Interviewer: The target is an S-protein homolog from Crotonoideae.

Target sequence: MSRPFLDDIFHGLAILTILLAAATKAHGDTIVHVLNGLPKGSQALQNDFKSNDTSIPIIRKIMGAGEEYHWKVEGGVEYTCFSVWTSNFQKWTVFEPRRDQNHADVFWVVKEDGFYRSWDNKTWVKKAEWESE

Starting minibinder sequence: NKEIIKKLMELNNDLLVKLMFEIDEEAEEAGSEESEKVAKKLKRKVFRQYRKIQRELRELLKQQ

Predicted starting complex, target first:
């Protein structure tokens, strides 16, 4: 096998690596949506959003029933939420890059019986349940 | 006096969130099933105390 053939393979692998990196970068921006789906008139939901990037401060949202909060997650950053509602609490993963960064959106609905995720706002999966005091 | 009580309620919220993350971090570092059980019990105790303090602060706020 000649050296020019090996050089061609190496350059092809390098180009593929650059193309995969560019594709990954194009998928790095996801909008996360969190909806308070608790019954009308229920007490407010407190959500504290914490990133694994220590330069990003914890964000507290006090959300009335039916209220929605959304933000854009830049690639590679994980978000965890700590939720309080009446005598209930839970810590749950809102955005995990390996799970979620392939999707333009991650939708969450907080309900009386737990925390539901969807990538398309149509198909929902329960991912967590409340802890009670 | 209302402003001070509201600040104390906010500090109680901040402390709750900090403790809940720290308890889980300590349990993860230990990495055992026993440490996870202890963390779960401790989080419930911390949450009960948080709720008690918030109720007491709300009552004080009404008295203003």
């Amino acid at each position: 096998m000649s050296r020019p053939f090996l050089d061609d393979i190496f350059h092809g692998l390098a180009i593929l690596t650059i193309l995969l990196a560019a594709a990954t970068k194009a998928h790095g921006d996801t909008i996360v949506h969190v909806l308070n789906g608790l019954p009308k008139g229920s007490q407010a939901l407190q959500n504290d959003f914490k990133s694994n990037d220590t330069s990003i401060p914890i964000i507290r949202k006090i959300m009335g029933a039916g209220e929605e909060y959304h933000w854009k997650v830049e690639g590679g950053v994980e978000y965890t939420c700590f939720s309080v509602w009446t005598s209930n609490f839970q810590k749950w993963t809102v955005f995990e890059p390996r799970r979620d960064q392939n999707h333009a959106d991650v939708f969450w609905v907080v309900k009386e019986d737990g925390f539901y995720r969807s990538w398309d706002n149509k198909t929902w999966v329960k991912k967590a349940e409340w802890e009670s005091e | 006096n209302k402003e001070i009580i509201k600040k104390l309620m906010e500090l109680n919220n901040d402390l709750l969130v900090k403790l809940m993350f720290e308890i889980d971090e300590e349990a993860e570092e230990a990495g055992s099933e026993e440490s996870e059980k202890v963390a779960k019990k401790l989080k419930r105790k911390v949450f009960r105390q948080y709720r008690k303090i918030q109720r007491e602060l709300r009552e004080l706020l009404k008295q203003q």

Designer: Each effect reflects how a predicted interface is rated, so structures and outcomes alike are computed, not measured.

Interviewer: What happens when binder Arg51, in helix 2, changes to Met?

Designer: The substitution is computed to be unfavorable. Arg51 lies against the target's loop residues Thr86 and Ser87 and hydrogen bonds to the Thr86 backbone. Met touches target Ser87 and Glu133 but cannot make that bond, which may explain the cost. The starting design remains the parent, the best design so far.

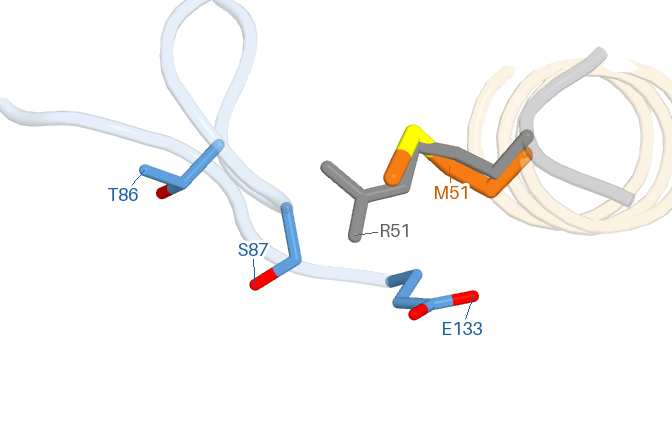
Binder Arg51 to Met beside target Thr86, Ser87 and Glu133, with the old side chain gray, the new one orange and target residues blue. Throughout, dashed lines are the polar contacts of just the one model drawn; the discussion ignores those that don't recur across predictions.

Interviewer: And Arg51 to Met together with Lys43 to Val, on the same helix?

Designer: That pair is predicted to be strongly beneficial and becomes the parent. Val43 rests on target Phe89, as Lys did, and Met51 again meets target Ser87 and Glu133. In helix 1, binder Asn13, Val17 and Phe21 gain contacts with target Arg60, Phe82 and Asp48, respectively. Since Met51 alone is unfavorable, the gain appears to depend on Val43.

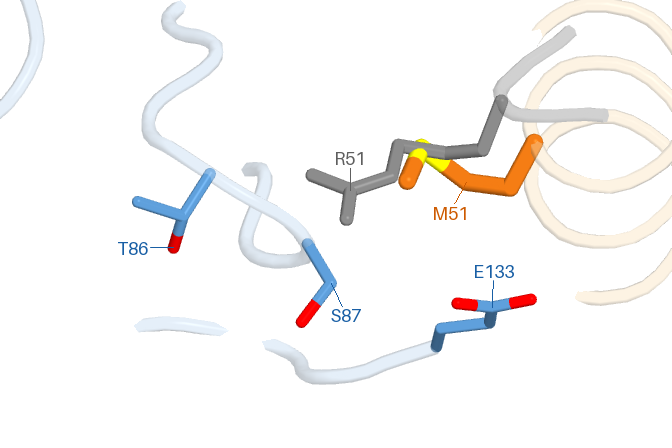
Binder Arg51 to Met in the paired variant, with target Thr86, Ser87 and Glu133.

Interviewer: What about Asp14 to Glu with Phe47 to Asp?

Designer: This variant is computed to be strongly unfavorable. In the parent, Asp14 in helix 1 forms a salt bridge with target Arg60, while Phe47 in helix 2 nestles among target Val84, Ser87, Asn88, Phe89 and Glu133. The variant cannot be placed reliably on the target. Swapping that ring for a charge is a plausible cause, but the two substitutions are not separated.

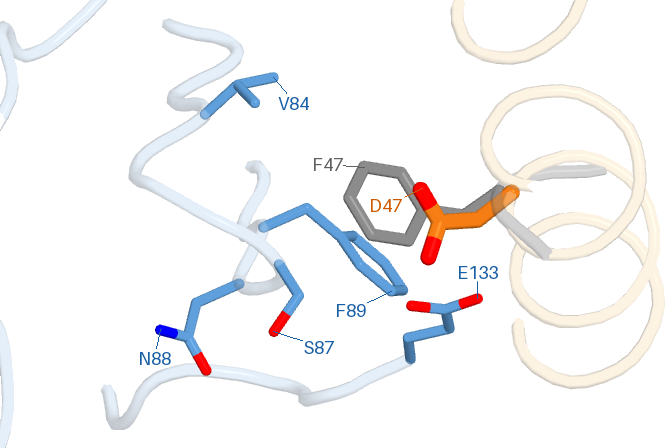
Binder Phe47 to Asp, laid onto the parent's pose, with target Val84, Ser87, Asn88, Phe89 and Glu133.

Interviewer: How does Asp24 to Ser, in helix 1, fare?

Designer: It is predicted to be beneficial and is carried forward. Ser still touches target Lys91 but gives up Asp's salt bridge to it, and binder Glu28, a turn further along, pairs with that lysine instead. A small neutral residue may let the lysine settle more comfortably.

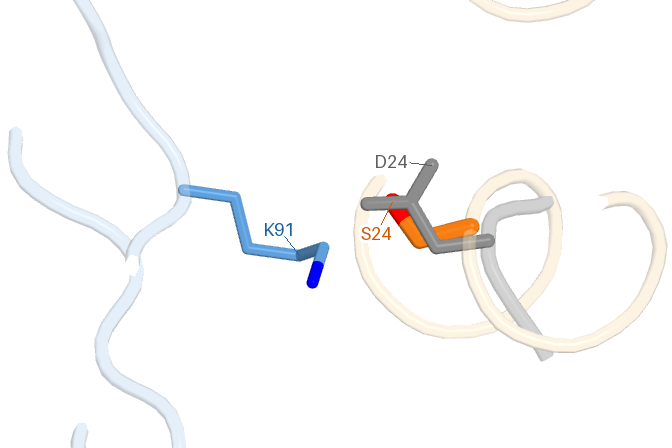
Binder Asp24 to Ser beside target Lys91.

Interviewer: What does Asn13 to Ser do on that helix?

Designer: It is predicted to be neutral, so the parent stays. Asn13 hydrogen bonds to target Gln46 and Arg60, whereas Ser bonds to Arg60 through its own backbone. The amide side chain seems dispensable.

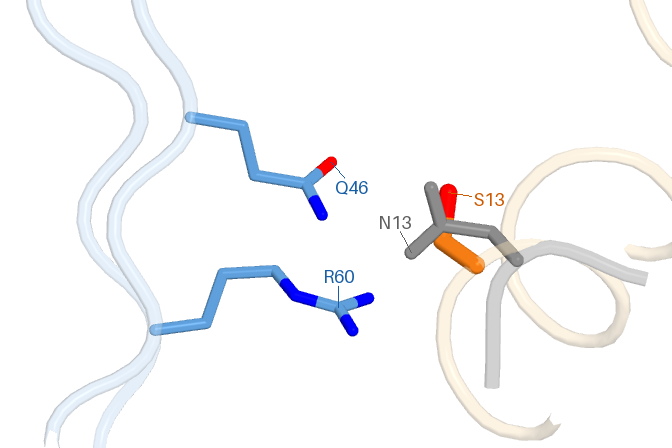
Binder Asn13 to Ser with target Gln46 and Arg60.

Interviewer: And Arg44 to Leu, in helix 2?

Designer: That is computed to be unfavorable. Arg44 holds the target's tail through a salt bridge with Glu131 and a hydrogen bond to the Ser132 backbone. Leu instead leans on target Phe89 and Glu133, and this packing apparently does not repay the lost polar bonds.

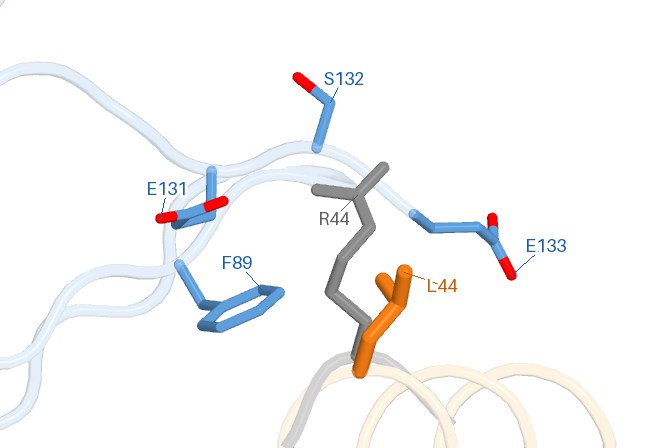
Binder Arg44 to Leu with target Phe89, Glu131, Ser132 and Glu133.

Interviewer: What comes of Val17 to Ile, in helix 1?

Designer: The substitution is predicted to be neutral and is not kept. Both side chains sit against Asp48 and Phe82 on the target's strands. Nearby changes may cancel out: for example, binder Glu10 gains a salt bridge with target Arg60 while binder Asn13 loses its hydrogen bond there.

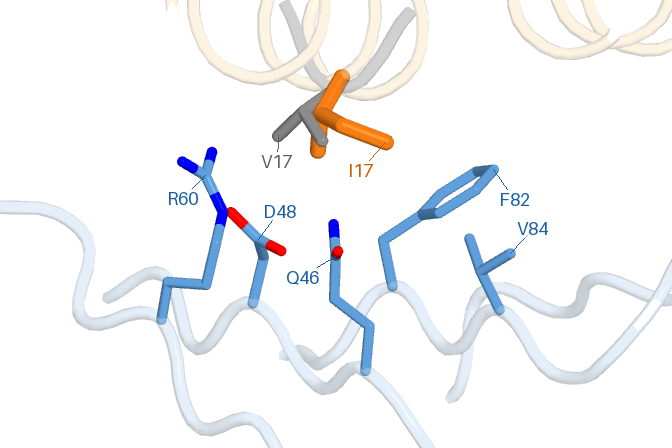
Binder Val17 to Ile with target Gln46, Asp48, Arg60, Phe82 and Val84.

Interviewer: Suppose Asp14 to Ser is combined with Met51 to Phe?

Designer: Together they are predicted to be strongly deleterious. Ser14 only grazes target Arg60, where Asp made a salt bridge. Phe51 contacts target Thr86 and Ser87 but leaves Glu133, which also loses its salt bridge with binder Arg55. Either broken charge pair could matter, and neither substitution can be singled out.

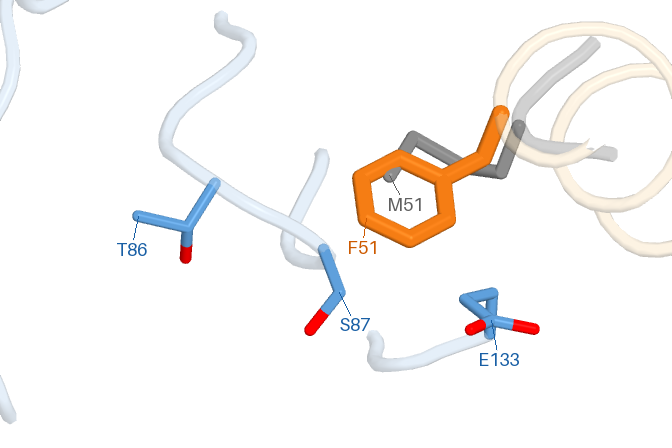
Binder Met51 to Phe with target Thr86, Ser87 and Glu133.

Interviewer: What about Val43 to Lys, restoring the starting residue?

Designer: The reversal is computed to be strongly unfavorable, which isolates Val43 as important in this parent. Both residues touch target Phe89, so the contacts alone do not explain the gap. A compact nonpolar side chain may suit that aromatic ring better than a flexible, charged one.

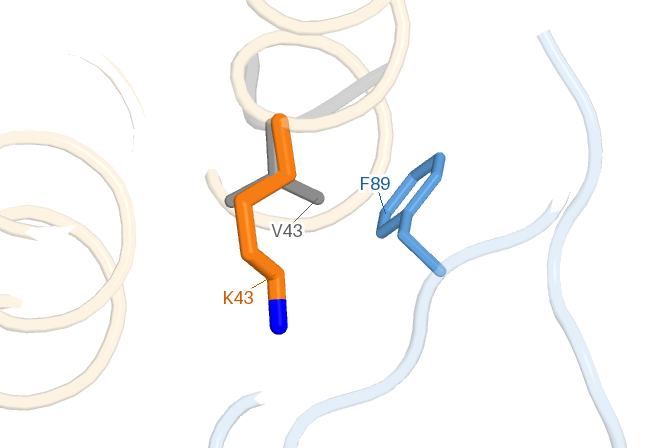
Binder Val43 to Lys beside target Phe89.

Interviewer: How does Arg48 to Met, in helix 2, turn out?

Designer: It is predicted to be strongly deleterious. Either side chain lies against Glu133, the target's last residue, so no lost contact accounts for it. My inference is that this acidic tail prefers a positive neighbor even without a direct salt bridge.

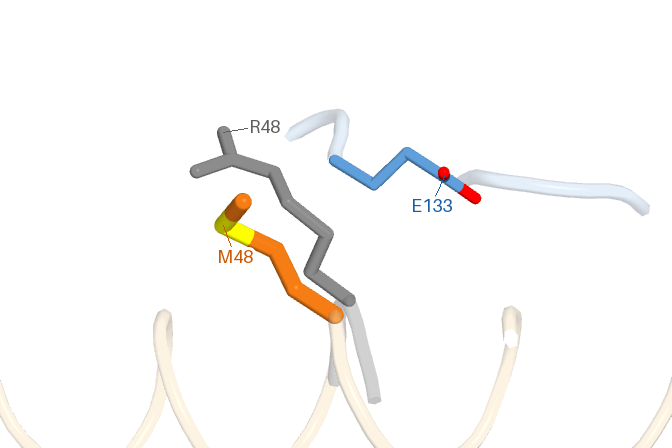
Binder Arg48 to Met beside target Glu133.

Interviewer: And Met20 to Ala, in helix 1?

Designer: This one is computed to be favorable and becomes the parent. Ala keeps Met's contact with target Phe82. Binder Phe21 now reaches target Cys81 and binder Arg44 reaches target Phe89, although binder Val17 slips off Phe82. Removing bulk may let the neighboring side chains seat better.

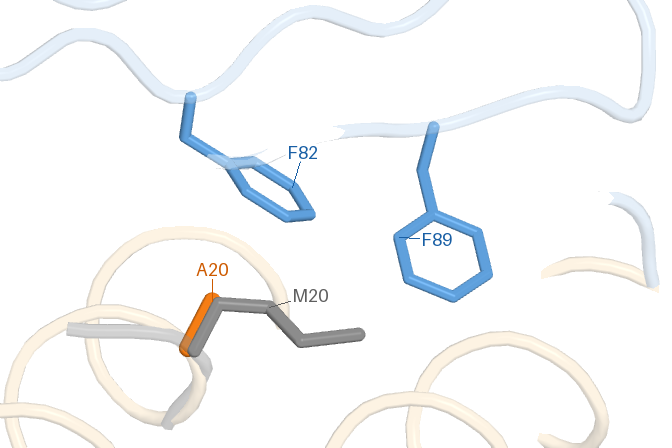
Binder Met20 to Ala with target Phe82 and Phe89.

Interviewer: What is the effect of Glu28 to Ser?

Designer: It is predicted to be neutral, and Glu28 stays. The salt bridge with target Lys91 disappears, and Ser finds no lasting partner on the target. That bridge therefore seems to add little here, even though it appeared alongside the gain from Ser24.

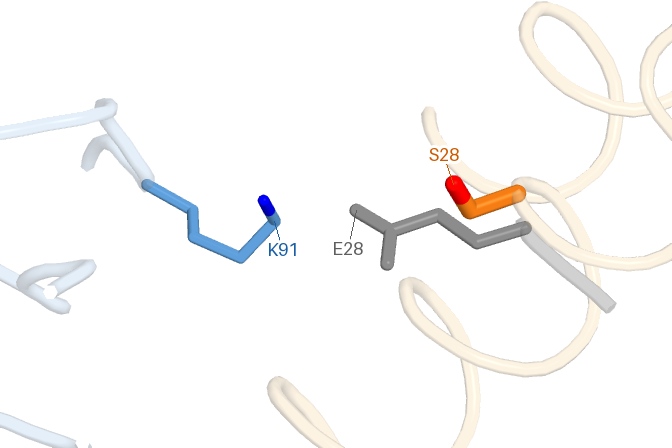
Binder Glu28 to Ser with target Lys91.

Interviewer: What about Phe21 to Ile?

Designer: That variant is computed to be strongly unfavorable. Phe21 spreads across target Asp48, Lys50, Ile58, Thr80, Cys81, Phe82 and Lys91, mostly strand residues. Ile retains only Lys50. Being hydrophobic seems insufficient, probably because a short, branched chain cannot cover the surface that a flat ring does.

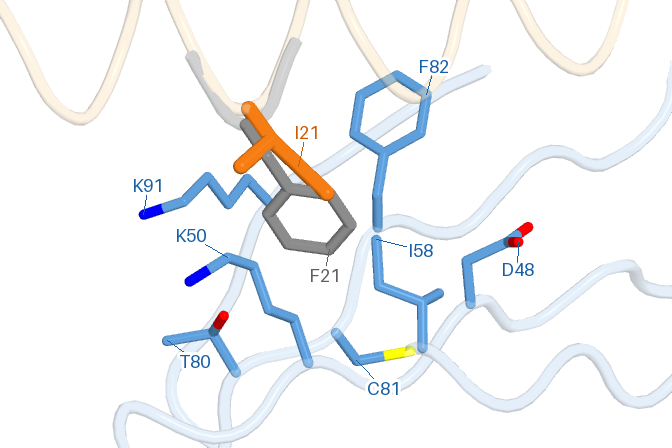
Binder Phe21 to Ile with target Asp48, Lys50, Ile58, Thr80, Cys81, Phe82 and Lys91.

Interviewer: And Phe47 to Lys?

Designer: It is predicted to be strongly deleterious. Phe47 fits against the target's stretch from Val84 to Phe89, and with Lys no dependable arrangement of the complex emerges. The site probably needs the ring's packing, and a positive charge does not compensate despite the nearby target Glu133.

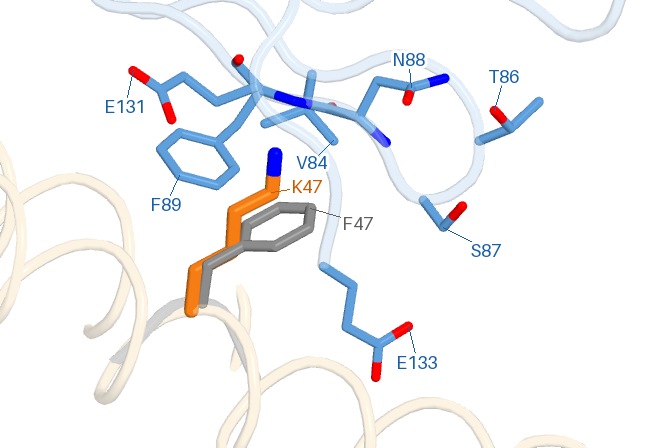
Binder Phe47 to Lys, laid onto the parent's pose, with target Val84, Thr86, Ser87, Asn88, Phe89, Glu131 and Glu133.

Interviewer: How does Phe21 to His fare?

Designer: His is computed to be strongly unfavorable. Of the broad target patch under Phe21, it touches just Lys50 and Phe82. It is aromatic, but likely too small and polar to stand in for Phe.

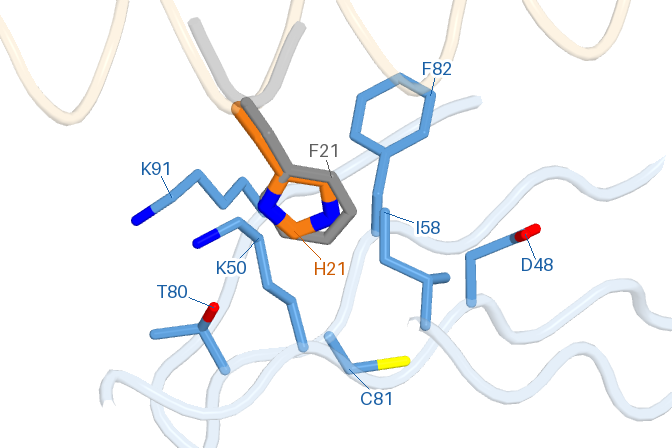
Binder Phe21 to His with target Asp48, Lys50, Ile58, Thr80, Cys81, Phe82 and Lys91.

Interviewer: What happens with Phe47 to Gln?

Designer: This too is predicted to be strongly deleterious. The binder's placement becomes uncertain, so no new contacts can be described. Because Gln is uncharged, the shared problem at this position appears to be losing the large nonpolar ring beside target Val84 and Phe89.

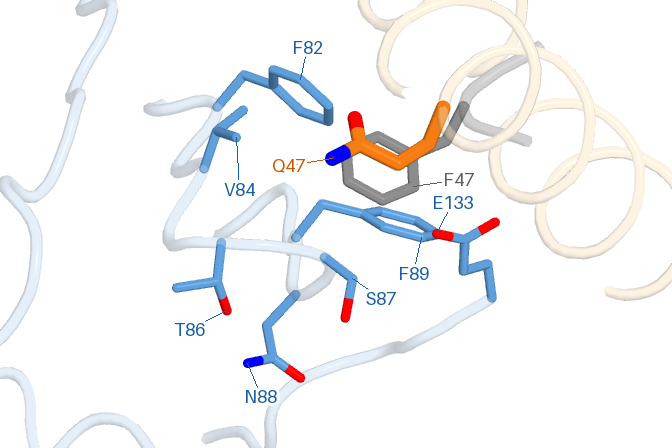
Binder Phe47 to Gln with target Phe82, Val84, Thr86, Ser87, Asn88, Phe89 and Glu133.

Interviewer: And Asn13 to Ala?

Designer: It is predicted to be neutral and is not adopted. As with Ser, the hydrogen bond to target Gln46 goes, while the binder backbone bonds to target Arg60. This supports the idea that the Asn side chain contributes little.

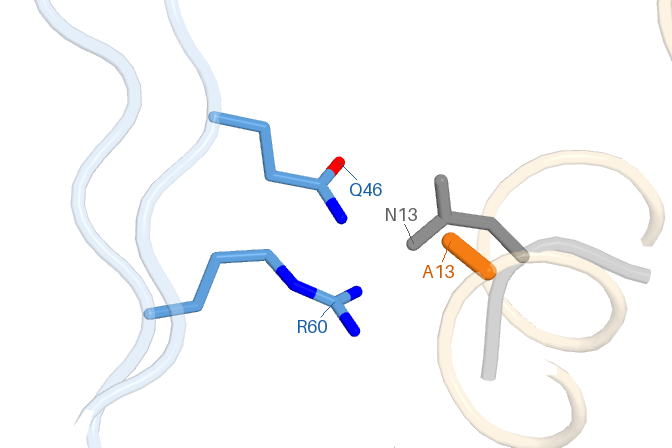
Binder Asn13 to Ala with target Gln46 and Arg60.

Interviewer: What about Arg44 to Tyr with Arg48 to Asp?

Designer: The combination is computed to be strongly unfavorable. Tyr44 keeps contact with target Phe89 and hydrogen bonds to the target backbone at Ser132 and Glu133, but lacks Arg's salt bridge with Glu131. Asp48 puts a negative charge near target Glu133. Poorer charge matching with the tail is a likely cause, though each substitution's share is unknown.

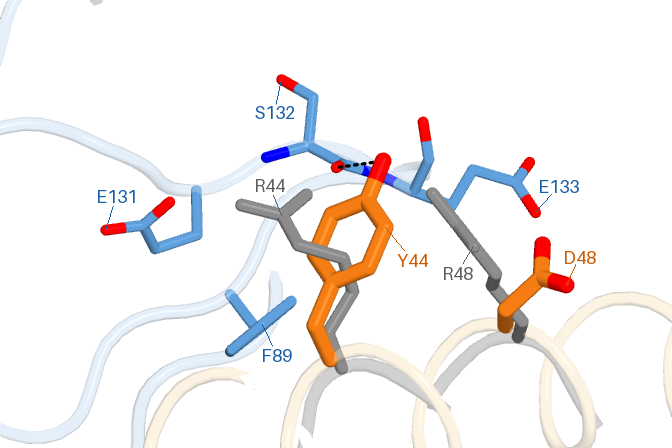
Binder Arg44 to Tyr and Arg48 to Asp with target Phe89, Glu131, Ser132 and Glu133.

Interviewer: And Phe21 to Trp with Met51 to Lys?

Designer: This pair is predicted to be strongly deleterious. Trp21 covers much the same patch as Phe, adding target Phe49 and a hydrogen bond to target Thr80. Lys51 trades packing against target Ser87 and Glu133 for a bond to the Thr86 backbone, and binder Arg55 loses its salt bridge with Glu133. Either substitution could be responsible, so Trp's extensive contacts do not establish that it fits well.

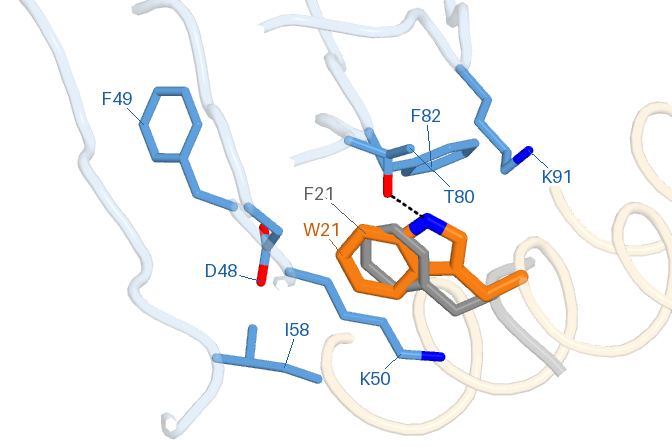
Binder Phe21 to Trp with target Asp48, Phe49, Lys50, Ile58, Thr80, Phe82 and Lys91.

Interviewer: Which design is best overall?

Designer: The one carrying Met20 to Ala, Asp24 to Ser, Lys43 to Val and Arg51 to Met. It is computed to be far more favorable than the start, with a confidently predicted interface.

Its sequence: NKEIIKKLMELNNDLLVKLAFEISEEAEEAGSEESEKVAKKLVRKVFRQYMKIQRELRELLKQQ

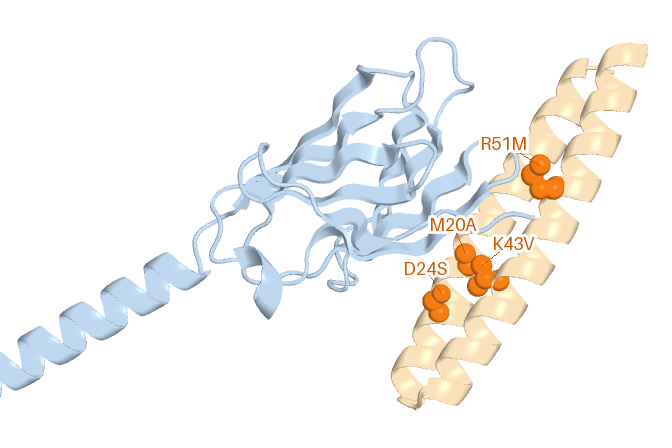
The whole final complex, with the target pale blue, the binder pale orange and side chains that differ from the start as orange spheres.

Interviewer: So what does this target want from a binder?

Designer: The predictions favor two aromatic anchors on the binder: Phe21 on the target's strands around Phe82, and Phe47 against its stretch from Val84 to Phe89. Around them they favor compact residues, with binder Val43 on target Phe89, Ala20 on target Phe82 and Ser24 by target Lys91. They also favor positive charge facing the target's acidic tail, supplied by binder Arg44 and Arg48, and possibly Arg55.

Binder Asp14 opposite target Arg60 seems worth keeping, though it only changes in paired variants. Binder Met51 is carried along without evidence of a benefit of its own, while positions 13, 17 and 28 tolerate the substitutions tried. On the binder, the predictions argue against polar or charged residues at 47, smaller side chains at 21, Lys at 43, and removing the positive charge at 44 or 48.